# Mutating a minibinder against a Flavobacteriaceae OmpH protein

The target is an OmpH family outer membrane protein from Flavobacteriaceae.

Target sequence: MKKIPLLIATAIMAVSCQQDKIAYVDNTELIKEYQEKIDLENKYKLKYEEFQKKYDSASTAFTKEAEAFQNSAKGMSQSKQQEQYNALMQKRQQMAQTLQQEEQAINQQSAQEVDSLVKKIRTFVKDYGQNNGYTFILAENEGGNVFYGEETKDITEEVLRELNNNYNSKK

Starting binder: MDPEEKIRKKAKKLRNERIHLHFQLLDLRFLGLDDLVEEVKEAMKEVFEELEALIEAYIQLAIQQ

Predicted complex (target, then binder):
């Protein structure tokens, strides 16, 4: 009879020992090592370098046009010089507006792709937490929202590996 | 220093800064640091305006000849 009460007490204690499953992800490490983010950076590095070459080529072509004006201006009346100078400056302003719009378009495109990637990561971590029985997965940011986390609660490498495996399988 | 060479040197520095600012913008967006994103966007606008001012300075040098 004494063994039956002990078995009941042991079962009650086993049920009462359930705990929340909590982890954190180091966002700085994740960003540094996530291959899709790295590839996005490289894509936009090339786009910005191409824009810079286009800007420089347009600026060089314009300065050659300005030099040609300077060389021909010596044979012009004062009013003809002013007219052609004004036309040259209007052309420069239109060129600058076009180039600025192109730079802004690259920035808007990169912003949209980064936003999409951030949403993909958040959805992936949410699904990872649900599938693995986590109560909370915290995102550690440089802003100091997590002062301390035990190393056994850091799942950054597991999450990063799954993100990279998923990305590389679709390449 | 030759005024044209001074302009070219400053333009090179500003072009390098423009690339750096674009990479900072990507990282700040990924980290969700929206206030810093807006500061970098303003800095990029200033760099563009400074590069345009260097073109105007070059034209003024050419006209003074």
């Amino acid at each position: 009879m004494k063994k039956i009460p002990l078995l009941i007490a042991t079962a009650i204690m086993a049920v009462s020992c359930q705990q929340d499953k909590i982890a954190y992800v180091d966002n700085t490490e994740l960003i540094k090592e996530y291959q899709e983010k790295i590839d996005l950076e490289n894509k936009y590095k090339l786009k910005y370098e191409e824009f810079q070459k286009k800007y420089d080529s347009a600026s060089t072509a314009f300065t050659k046009e300005a030099e040609a004006f300077q060389n021909s201006a010596k044979g012009m009346s004062q009013s003809k010089q002013q007219e052609q100078y004004n036309a040259l400056m209007q052309k420069r302003q239109q060129m600058a507006q076009t180039l600025q719009q192109e730079e802004q378009a690259i920035n808007q495109q990169s912003a949209q792709e980064v936003d999409s990637l951030v949403k993909k990561i958040r959805t992936f971590v949410k699904d990872y937490g649900q599938n693995n029985g986590y109560t909370f997965i915290l995102a550690e940011n440089e802003g100091g929202n997590v002062f301390y986390g035990e190393e056994t609660k850091d799942i950054t490498e597991e999450v990063l590996r799954e993100l990279n495996n998923n990305y590389n399988s679709k390449k | 220093m030759d005024p044209e060479e001074k302009i070219r040197k400053k333009a090179k520095k500003l072009r390098n800064e423009r690339i750096h600012l674009h990479f900072q913008l990507l990282d700040l967006r990924f980290l969700g640091l929206d206030d810093l994103v807006e500061e970098v966007k303003e800095a990029m606008k200033e760099v563009f305006e400074e590069l345009e001012a260097l073109i105007e300075a070059y034209i003024q040098l050419a006209i003074q000849q």

All structures here are models, and every binding outcome is a prediction drawn from them rather than a measurement.

## p.Arg15Ser/p.Ile19Phe

Binding after p.Arg15Ser/p.Ile19Phe is predicted to be much weaker than for the starting design, which remains the incumbent. In the binder's first helix, Arg15 forms a salt bridge with target Asp56, and both Arg15 and Ile19 lie against target Gln52. The mutant cannot be placed reliably. Lost charge pairing or added bulk could be responsible.

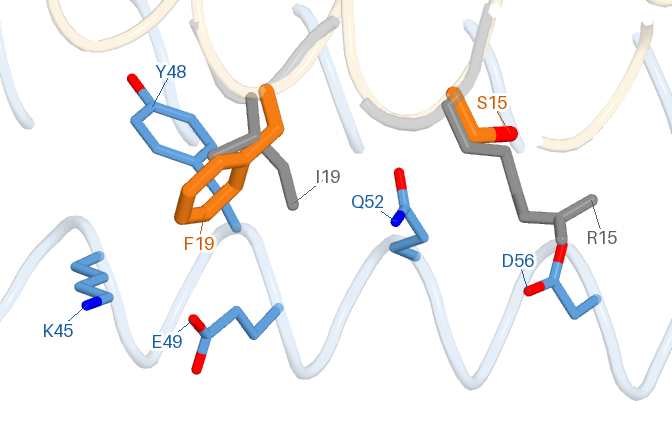
p.Arg15Ser/p.Ile19Phe laid onto the incumbent's pose near target Gln52 and Asp56, with old side chains gray, new ones orange and target residues blue. Here and below, any dashes link polar atoms that lie close in one sampled model; the description keeps to bonds found in a majority of the models.

## p.Phe30Tyr

With p.Phe30Tyr applied, predicted binding is reduced. The binder's Phe30, in the first helix, nestles among target Ile31, Lys37, Val114, Leu117 and Val118. Tyrosine keeps Ile31 and Val118 and reaches Ile121, but loses the others. This largely hydrophobic pocket probably accommodates a hydroxyl poorly.

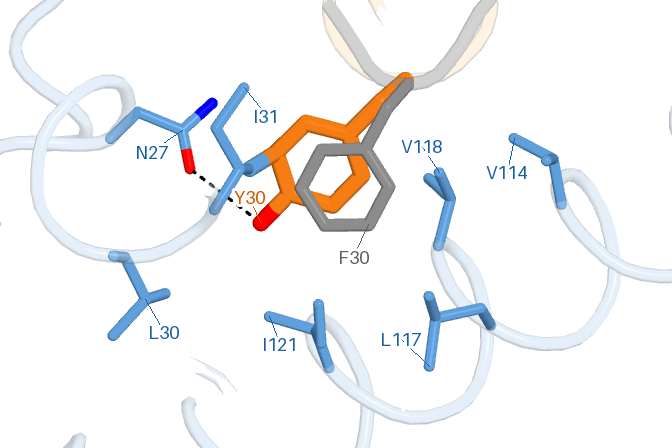
p.Phe30Tyr among target Ile31, Val114, Leu117, Val118 and Ile121.

## p.Arg18His

Swapped into the incumbent, p.Arg18His is expected to impair binding severely. Arg18 extends from the binder's first helix to hydrogen-bond with target Gln52. The mutant yields no dependable model of the complex; a short, rigid ring may be unable to follow arginine's path.

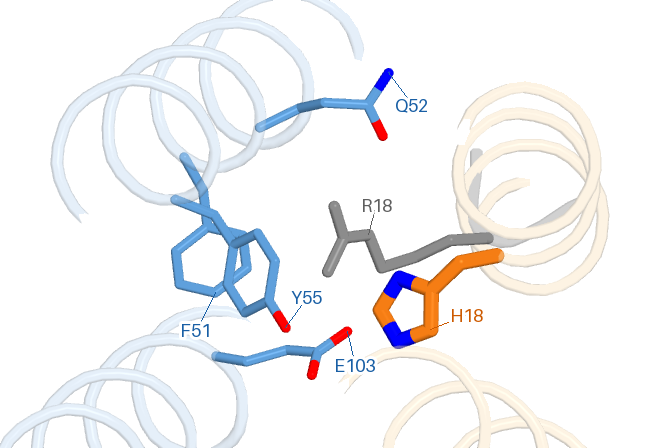
p.Arg18His laid onto the incumbent's pose near target Phe51, Gln52, Tyr55 and Glu103.

## p.Phe48Tyr

Binding after p.Phe48Tyr is computed to be far weaker. Phe48, on the binder's second helix, rests against target Tyr55, Leu99 and Gln100. The mutant's placement is uncertain, but since only a hydroxyl is added, the site plausibly lacks room or a polar partner for it.

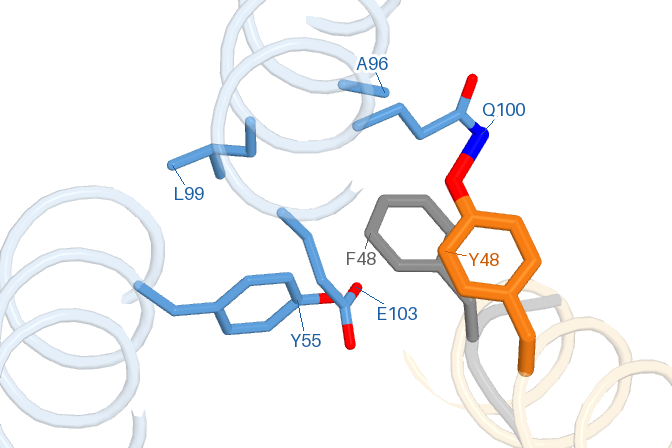
p.Phe48Tyr beside target Tyr55, Ala96, Leu99 and Gln100.

## p.His22Arg

With p.His22Arg applied, predicted binding is greatly reduced. His22, in the binder's first helix, lies against target Tyr48 and hydrogen-bonds to both it and Asn107. No reliable binding geometry emerges with arginine, which may be too long to reproduce the compact ring's interactions.

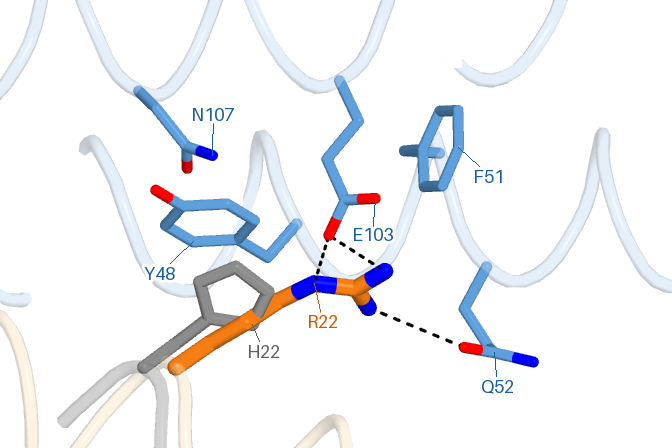
p.His22Arg near target Tyr48, Glu103 and Asn107.

## p.Leu51Tyr

Introduced into the incumbent, p.Leu51Tyr impairs modeled binding. Leu51 of the binder's second helix only grazes target Tyr55, whereas tyrosine packs against it. In the first helix, Arg18 gains a salt bridge to target Glu103, but Ile19, Leu26 and Arg29 lose target Gln52, Glu41 and Val114, respectively. The larger ring may improve local contact at the expense of the overall fit.

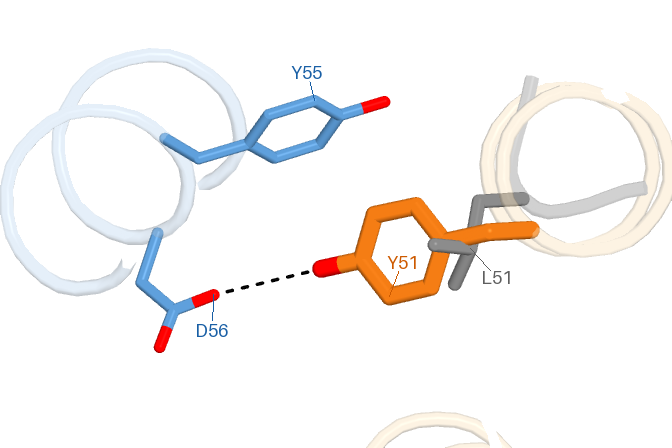
p.Leu51Tyr beside target Tyr55 and Asp56.

## p.Arg15Phe/p.Ile55Glu

Binding after p.Arg15Phe/p.Ile55Glu is predicted to be weaker. In the binder's first helix, Phe15 trades arginine's salt bridge to target Asp56 for packing against Phe51, Gln52 and Tyr55. In the second, Ile55 leans on target Tyr55 and Ser59, while Glu55 offers only a hydrogen bond to Ser59. Either the lost charge pair or the lost hydrophobic cover could outweigh the new contacts.

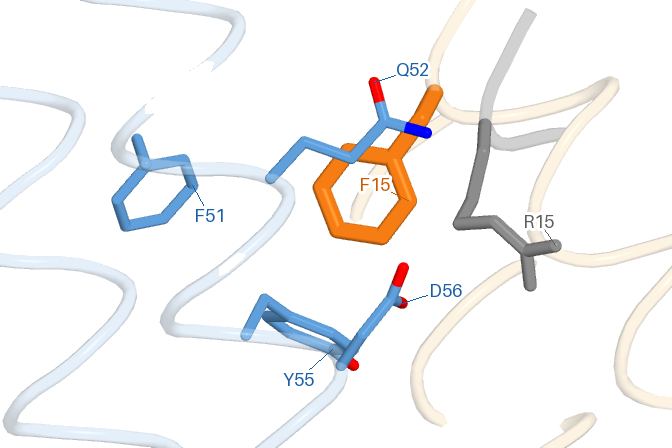
p.Arg15Phe near target Phe51, Gln52, Tyr55 and Asp56.

## p.Arg18Asn

With p.Arg18Asn applied, binding is expected to fall sharply. Asparagine can form hydrogen bonds, but it is much shorter than the first-helix arginine that reaches target Gln52. The complex cannot be modeled with confidence, and as with histidine, insufficient reach is a possible cause.

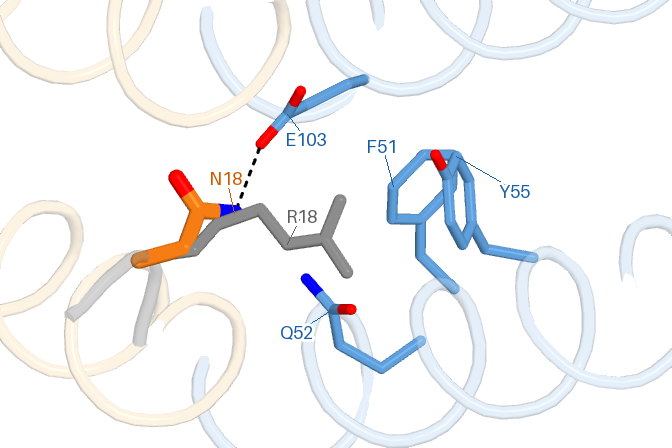
p.Arg18Asn near target Phe51, Gln52, Tyr55 and Glu103.

## p.Ile19Thr/p.Phe23Asp

Swapped into the incumbent, p.Ile19Thr/p.Phe23Asp leaves predicted binding about the same and is not retained. Both sites are in the binder's first helix. Thr19 hydrogen-bonds to target Gln52 where isoleucine merely packed, although the binder's Arg18 loses its own bond to that residue. Asp23 gives up phenylalanine's contact with target Lys45 and puts a negative charge near target Glu41. Gains and losses may cancel, or Phe23 may contribute little to begin with.

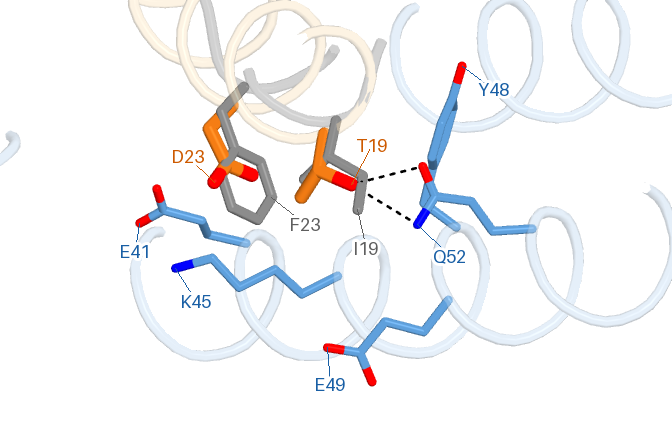
p.Ile19Thr/p.Phe23Asp facing target Glu41, Lys45, Tyr48 and Gln52.

## p.Gln60Asp

Binding after p.Gln60Asp is computed to be essentially unchanged, and the incumbent stays. Near the end of the binder's second helix, glutamine and aspartate both hydrogen-bond to target Tyr85. Either can accept a bond from a tyrosine hydroxyl, which probably explains the tolerance.

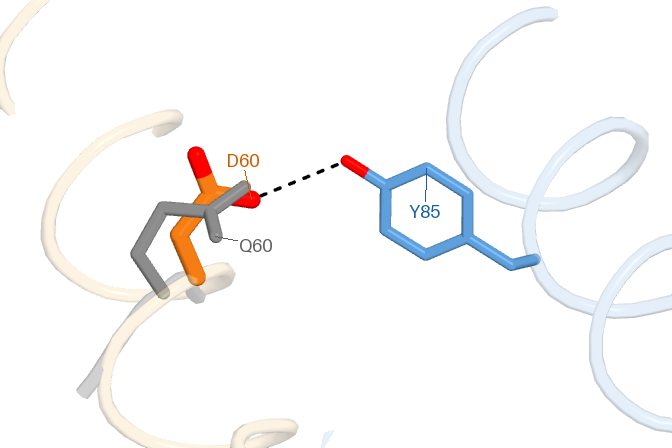
p.Gln60Asp beside target Tyr85.

## p.Arg18Tyr/p.Arg29Trp

With p.Arg18Tyr/p.Arg29Trp applied, predicted binding is drastically reduced. The binder's first helix loses Arg18, which bonds to target Gln52, and Arg29, which lies across target Ala111 and Val114. The mutant has no trustworthy placement. Bulky rings may fit poorly where flexible chains did, but neither mutation can be singled out.

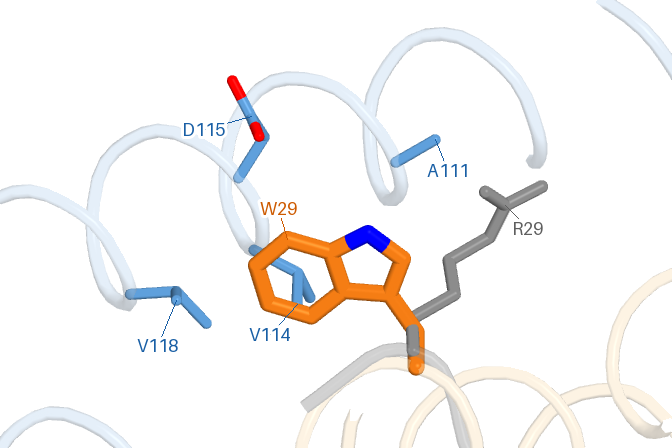
p.Arg29Trp laid onto the incumbent's pose near target Ala111, Val114, Asp115 and Val118.

## p.Phe23Met

Introduced into the incumbent, p.Phe23Met is predicted to boost binding, and this mutant becomes the new incumbent. From the binder's first helix, Phe23 touches only target Lys45, whereas methionine also reaches Tyr44 and Tyr48. Its flexible, sulfur-containing chain probably settles against these aromatic rings more readily. Nearby, the binder's Asp27 and Leu31 gain contact with target Ile31 and Asn27, respectively, and its Leu26 shifts from target Glu41 to Val114.

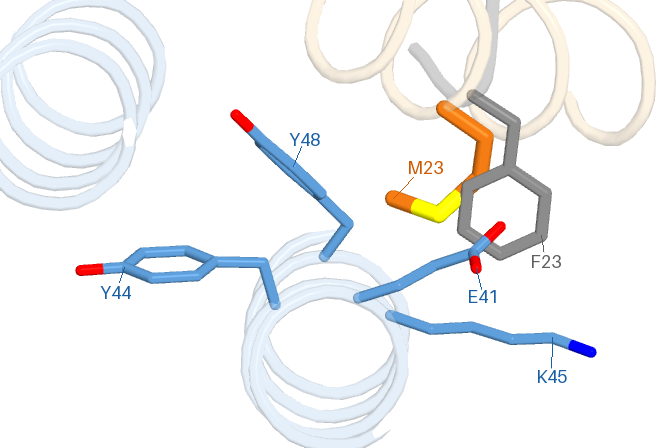
p.Phe23Met among target Glu41, Tyr44, Lys45 and Tyr48.

## p.Glu52Leu/p.Tyr58His

Binding after p.Glu52Leu/p.Tyr58His is expected to be much weaker than for the Met23 incumbent. On the binder's second helix, Glu52 hydrogen-bonds to target Tyr55 and forms a salt bridge with Arg92; leucine keeps only the packing against target Ala96. His58 still touches target Thr63 but lacks tyrosine's hydrogen bond to Glu67. The lost polar links are a likely cause, though this mutant cannot apportion the effect.

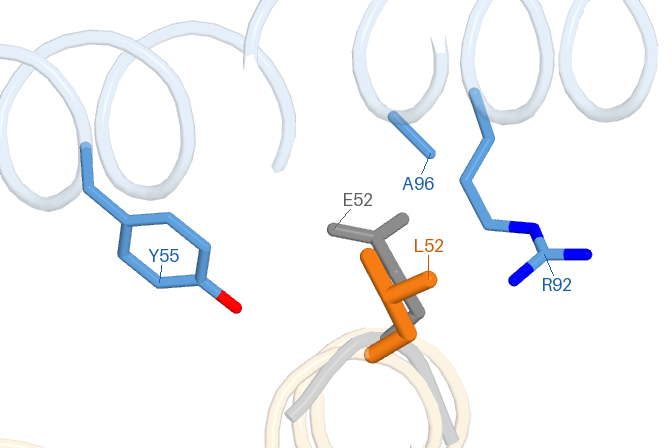
p.Glu52Leu near target Tyr55, Arg92 and Ala96.

## p.Arg18Gln

With p.Arg18Gln applied, predicted binding is roughly maintained, so the incumbent keeps Arg18. Glutamine preserves the first helix's hydrogen bond to target Gln52 and adds packing against Tyr48, although the binder's His22 loses the contact it makes with target Glu103 in the incumbent. Positive charge thus seems dispensable here. The comparison with histidine and asparagine, both tested before Met23 was adopted, suggests that length and flexibility matter more.

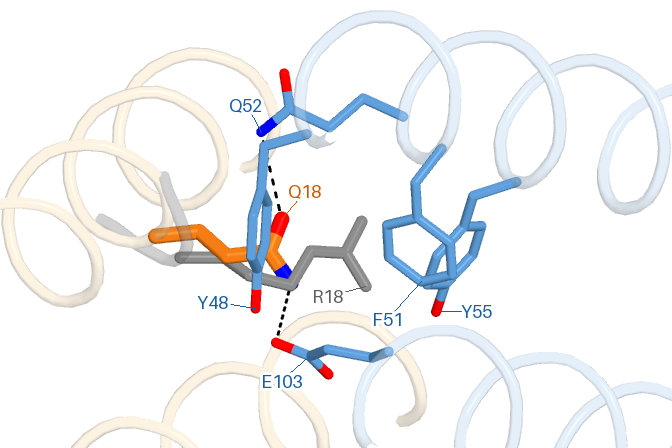
p.Arg18Gln near target Tyr48, Gln52 and Glu103.

## p.His22Met/p.Glu52Ser

Swapped into the incumbent, p.His22Met/p.Glu52Ser severely impairs predicted binding. In the binder's first helix, methionine cannot replace histidine's hydrogen bonds to target Glu103 and Asn107. In the second, serine cannot replace glutamate's salt bridge to target Arg92. The mutant's position on the target is unresolved, and either loss could contribute.

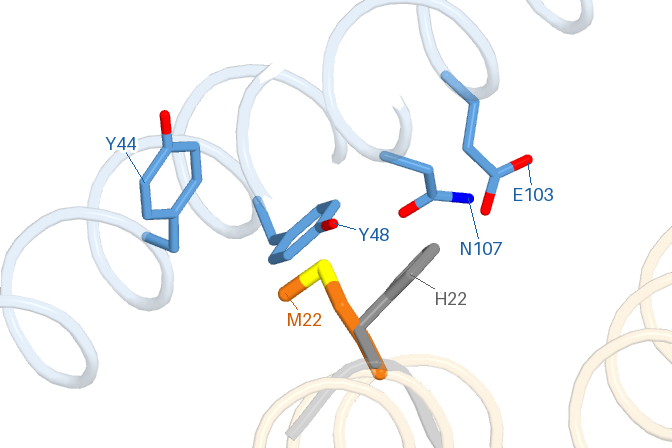
p.His22Met laid onto the incumbent's pose near target Tyr44, Tyr48, Glu103 and Asn107.

## p.His22Asp

Binding after p.His22Asp is computed to be far weaker. Aspartate in the binder's first helix still touches target Tyr48, but loses the hydrogen bonds to Glu103 and Asn107 and brings a like charge close to Glu103. Repulsion probably contributes, yet positively charged arginine also fares badly, suggesting that the site needs histidine's particular shape and bonding pattern.

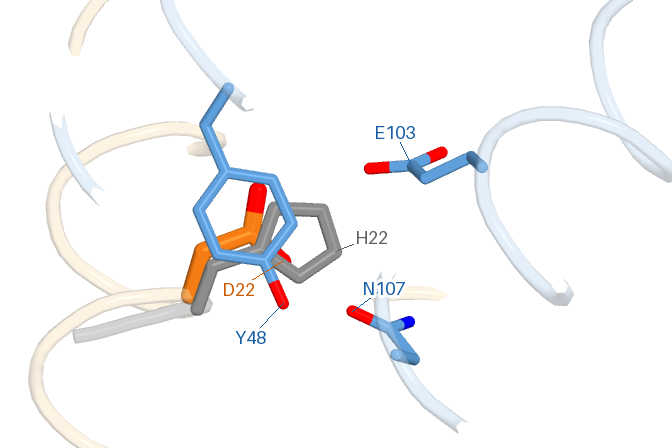
p.His22Asp beside target Tyr48, Glu103 and Asn107.

## p.Tyr58Glu/p.Ala62Ile

With p.Tyr58Glu/p.Ala62Ile applied, predicted binding is enhanced, and this mutant becomes the incumbent. Toward the end of the binder's second helix, Glu58 keeps contact with target Thr63 but drops tyrosine's hydrogen bond to Glu67. Ala62 offers only a hydrogen bond involving the backbone, to target Gln70, whereas Ile62 spreads over target Thr63, Ala66 and Glu67. The added packing is a plausible source of the gain, but neither mutation is tested alone.

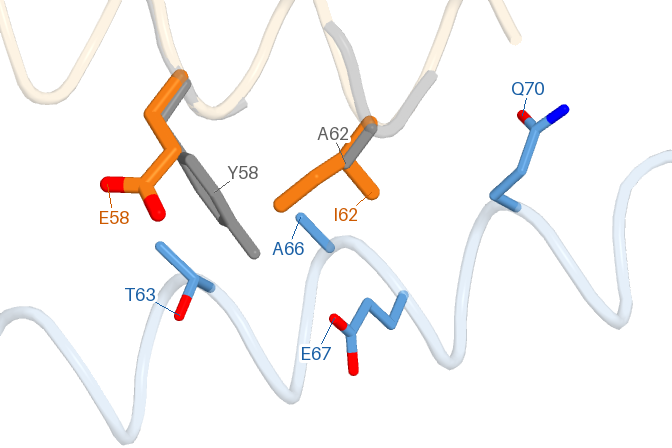
p.Tyr58Glu/p.Ala62Ile facing target Thr63, Ala66, Glu67 and Gln70.

## p.Glu52Leu

Introduced alone into the new incumbent, p.Glu52Leu is predicted to impair binding. Leucine on the binder's second helix still packs against target Ala96 and makes a backbone hydrogen bond with Arg92. It cannot supply glutamate's salt bridge to Arg92 or its hydrogen bond to target Tyr55, which suggests that the carboxylate itself is valuable.

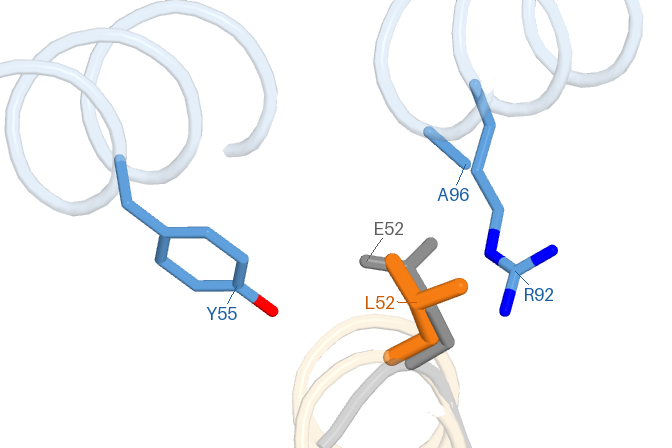
p.Glu52Leu near target Tyr55, Arg92 and Ala96.

## p.Asp27Ala/p.Leu51Ile

Binding after p.Asp27Ala/p.Leu51Ile is expected to be weaker, and the incumbent stands. Asp27, in the binder's first helix, touches target Ile31 and pairs with Lys37, despite lying near the like-charged Glu41. Alanine removes both the attraction and the repulsion, and the binder's Leu31 also loses target Asn27 and Asn141. In the second helix, Ile51 contacts target Tyr55 as leucine does in the incumbent. The lost salt bridge is a reasonable suspect, though an effect of isoleucine cannot be excluded.

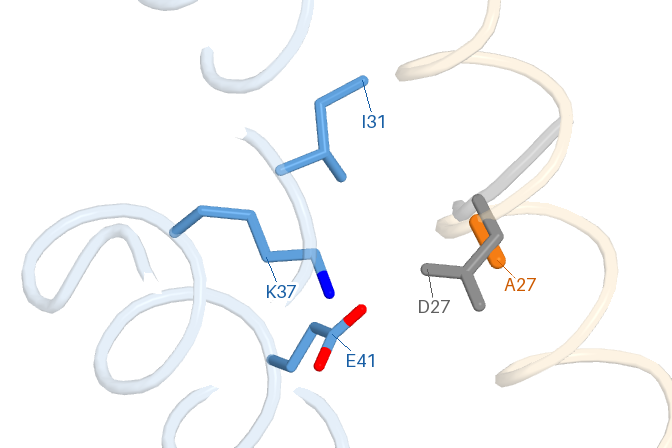
p.Asp27Ala near target Ile31, Lys37 and Glu41.

## The resulting design

The best design overall carries p.Phe23Met/p.Tyr58Glu/p.Ala62Ile. Its interface is modeled with confidence, and it is predicted to bind far better than the starting design.

Final binder: MDPEEKIRKKAKKLRNERIHLHMQLLDLRFLGLDDLVEEVKEAMKEVFEELEALIEAEIQLIIQQ

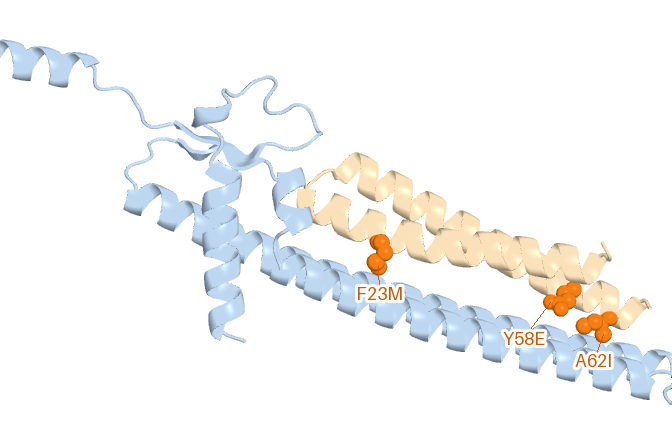
The final complex, with the target pale blue, the binder pale orange and the side chains that differ from the start as orange spheres.

## What this target wants from a binder

On the binder's first helix, the predictions favor histidine at 22 for bonding to target Tyr48, Glu103 and Asn107, methionine at 23 against target Tyr44, Lys45 and Tyr48, and phenylalanine at 30 in the hydrophobic pocket around target Val114 and Val118. Position 18 suits a long, flexible polar residue, either arginine or glutamine. The binder's Arg15 and Asp27, paired with target Asp56 and Lys37, look worth keeping, although each is changed only alongside another mutation.

On the second helix, they favor phenylalanine at 48 against target Tyr55, glutamate at 52 opposite target Arg92, and the combination of Glu58 and Ile62 along the target stretch from Thr63 to Glu67. Position 60 accepts glutamine or aspartate.

They disfavor tyrosine at binder positions 30, 48 and 51, histidine or asparagine at 18, arginine or aspartate at 22, and leucine at 52. Extra packing appears most useful when the existing hydrophobic fit and salt bridges stay intact.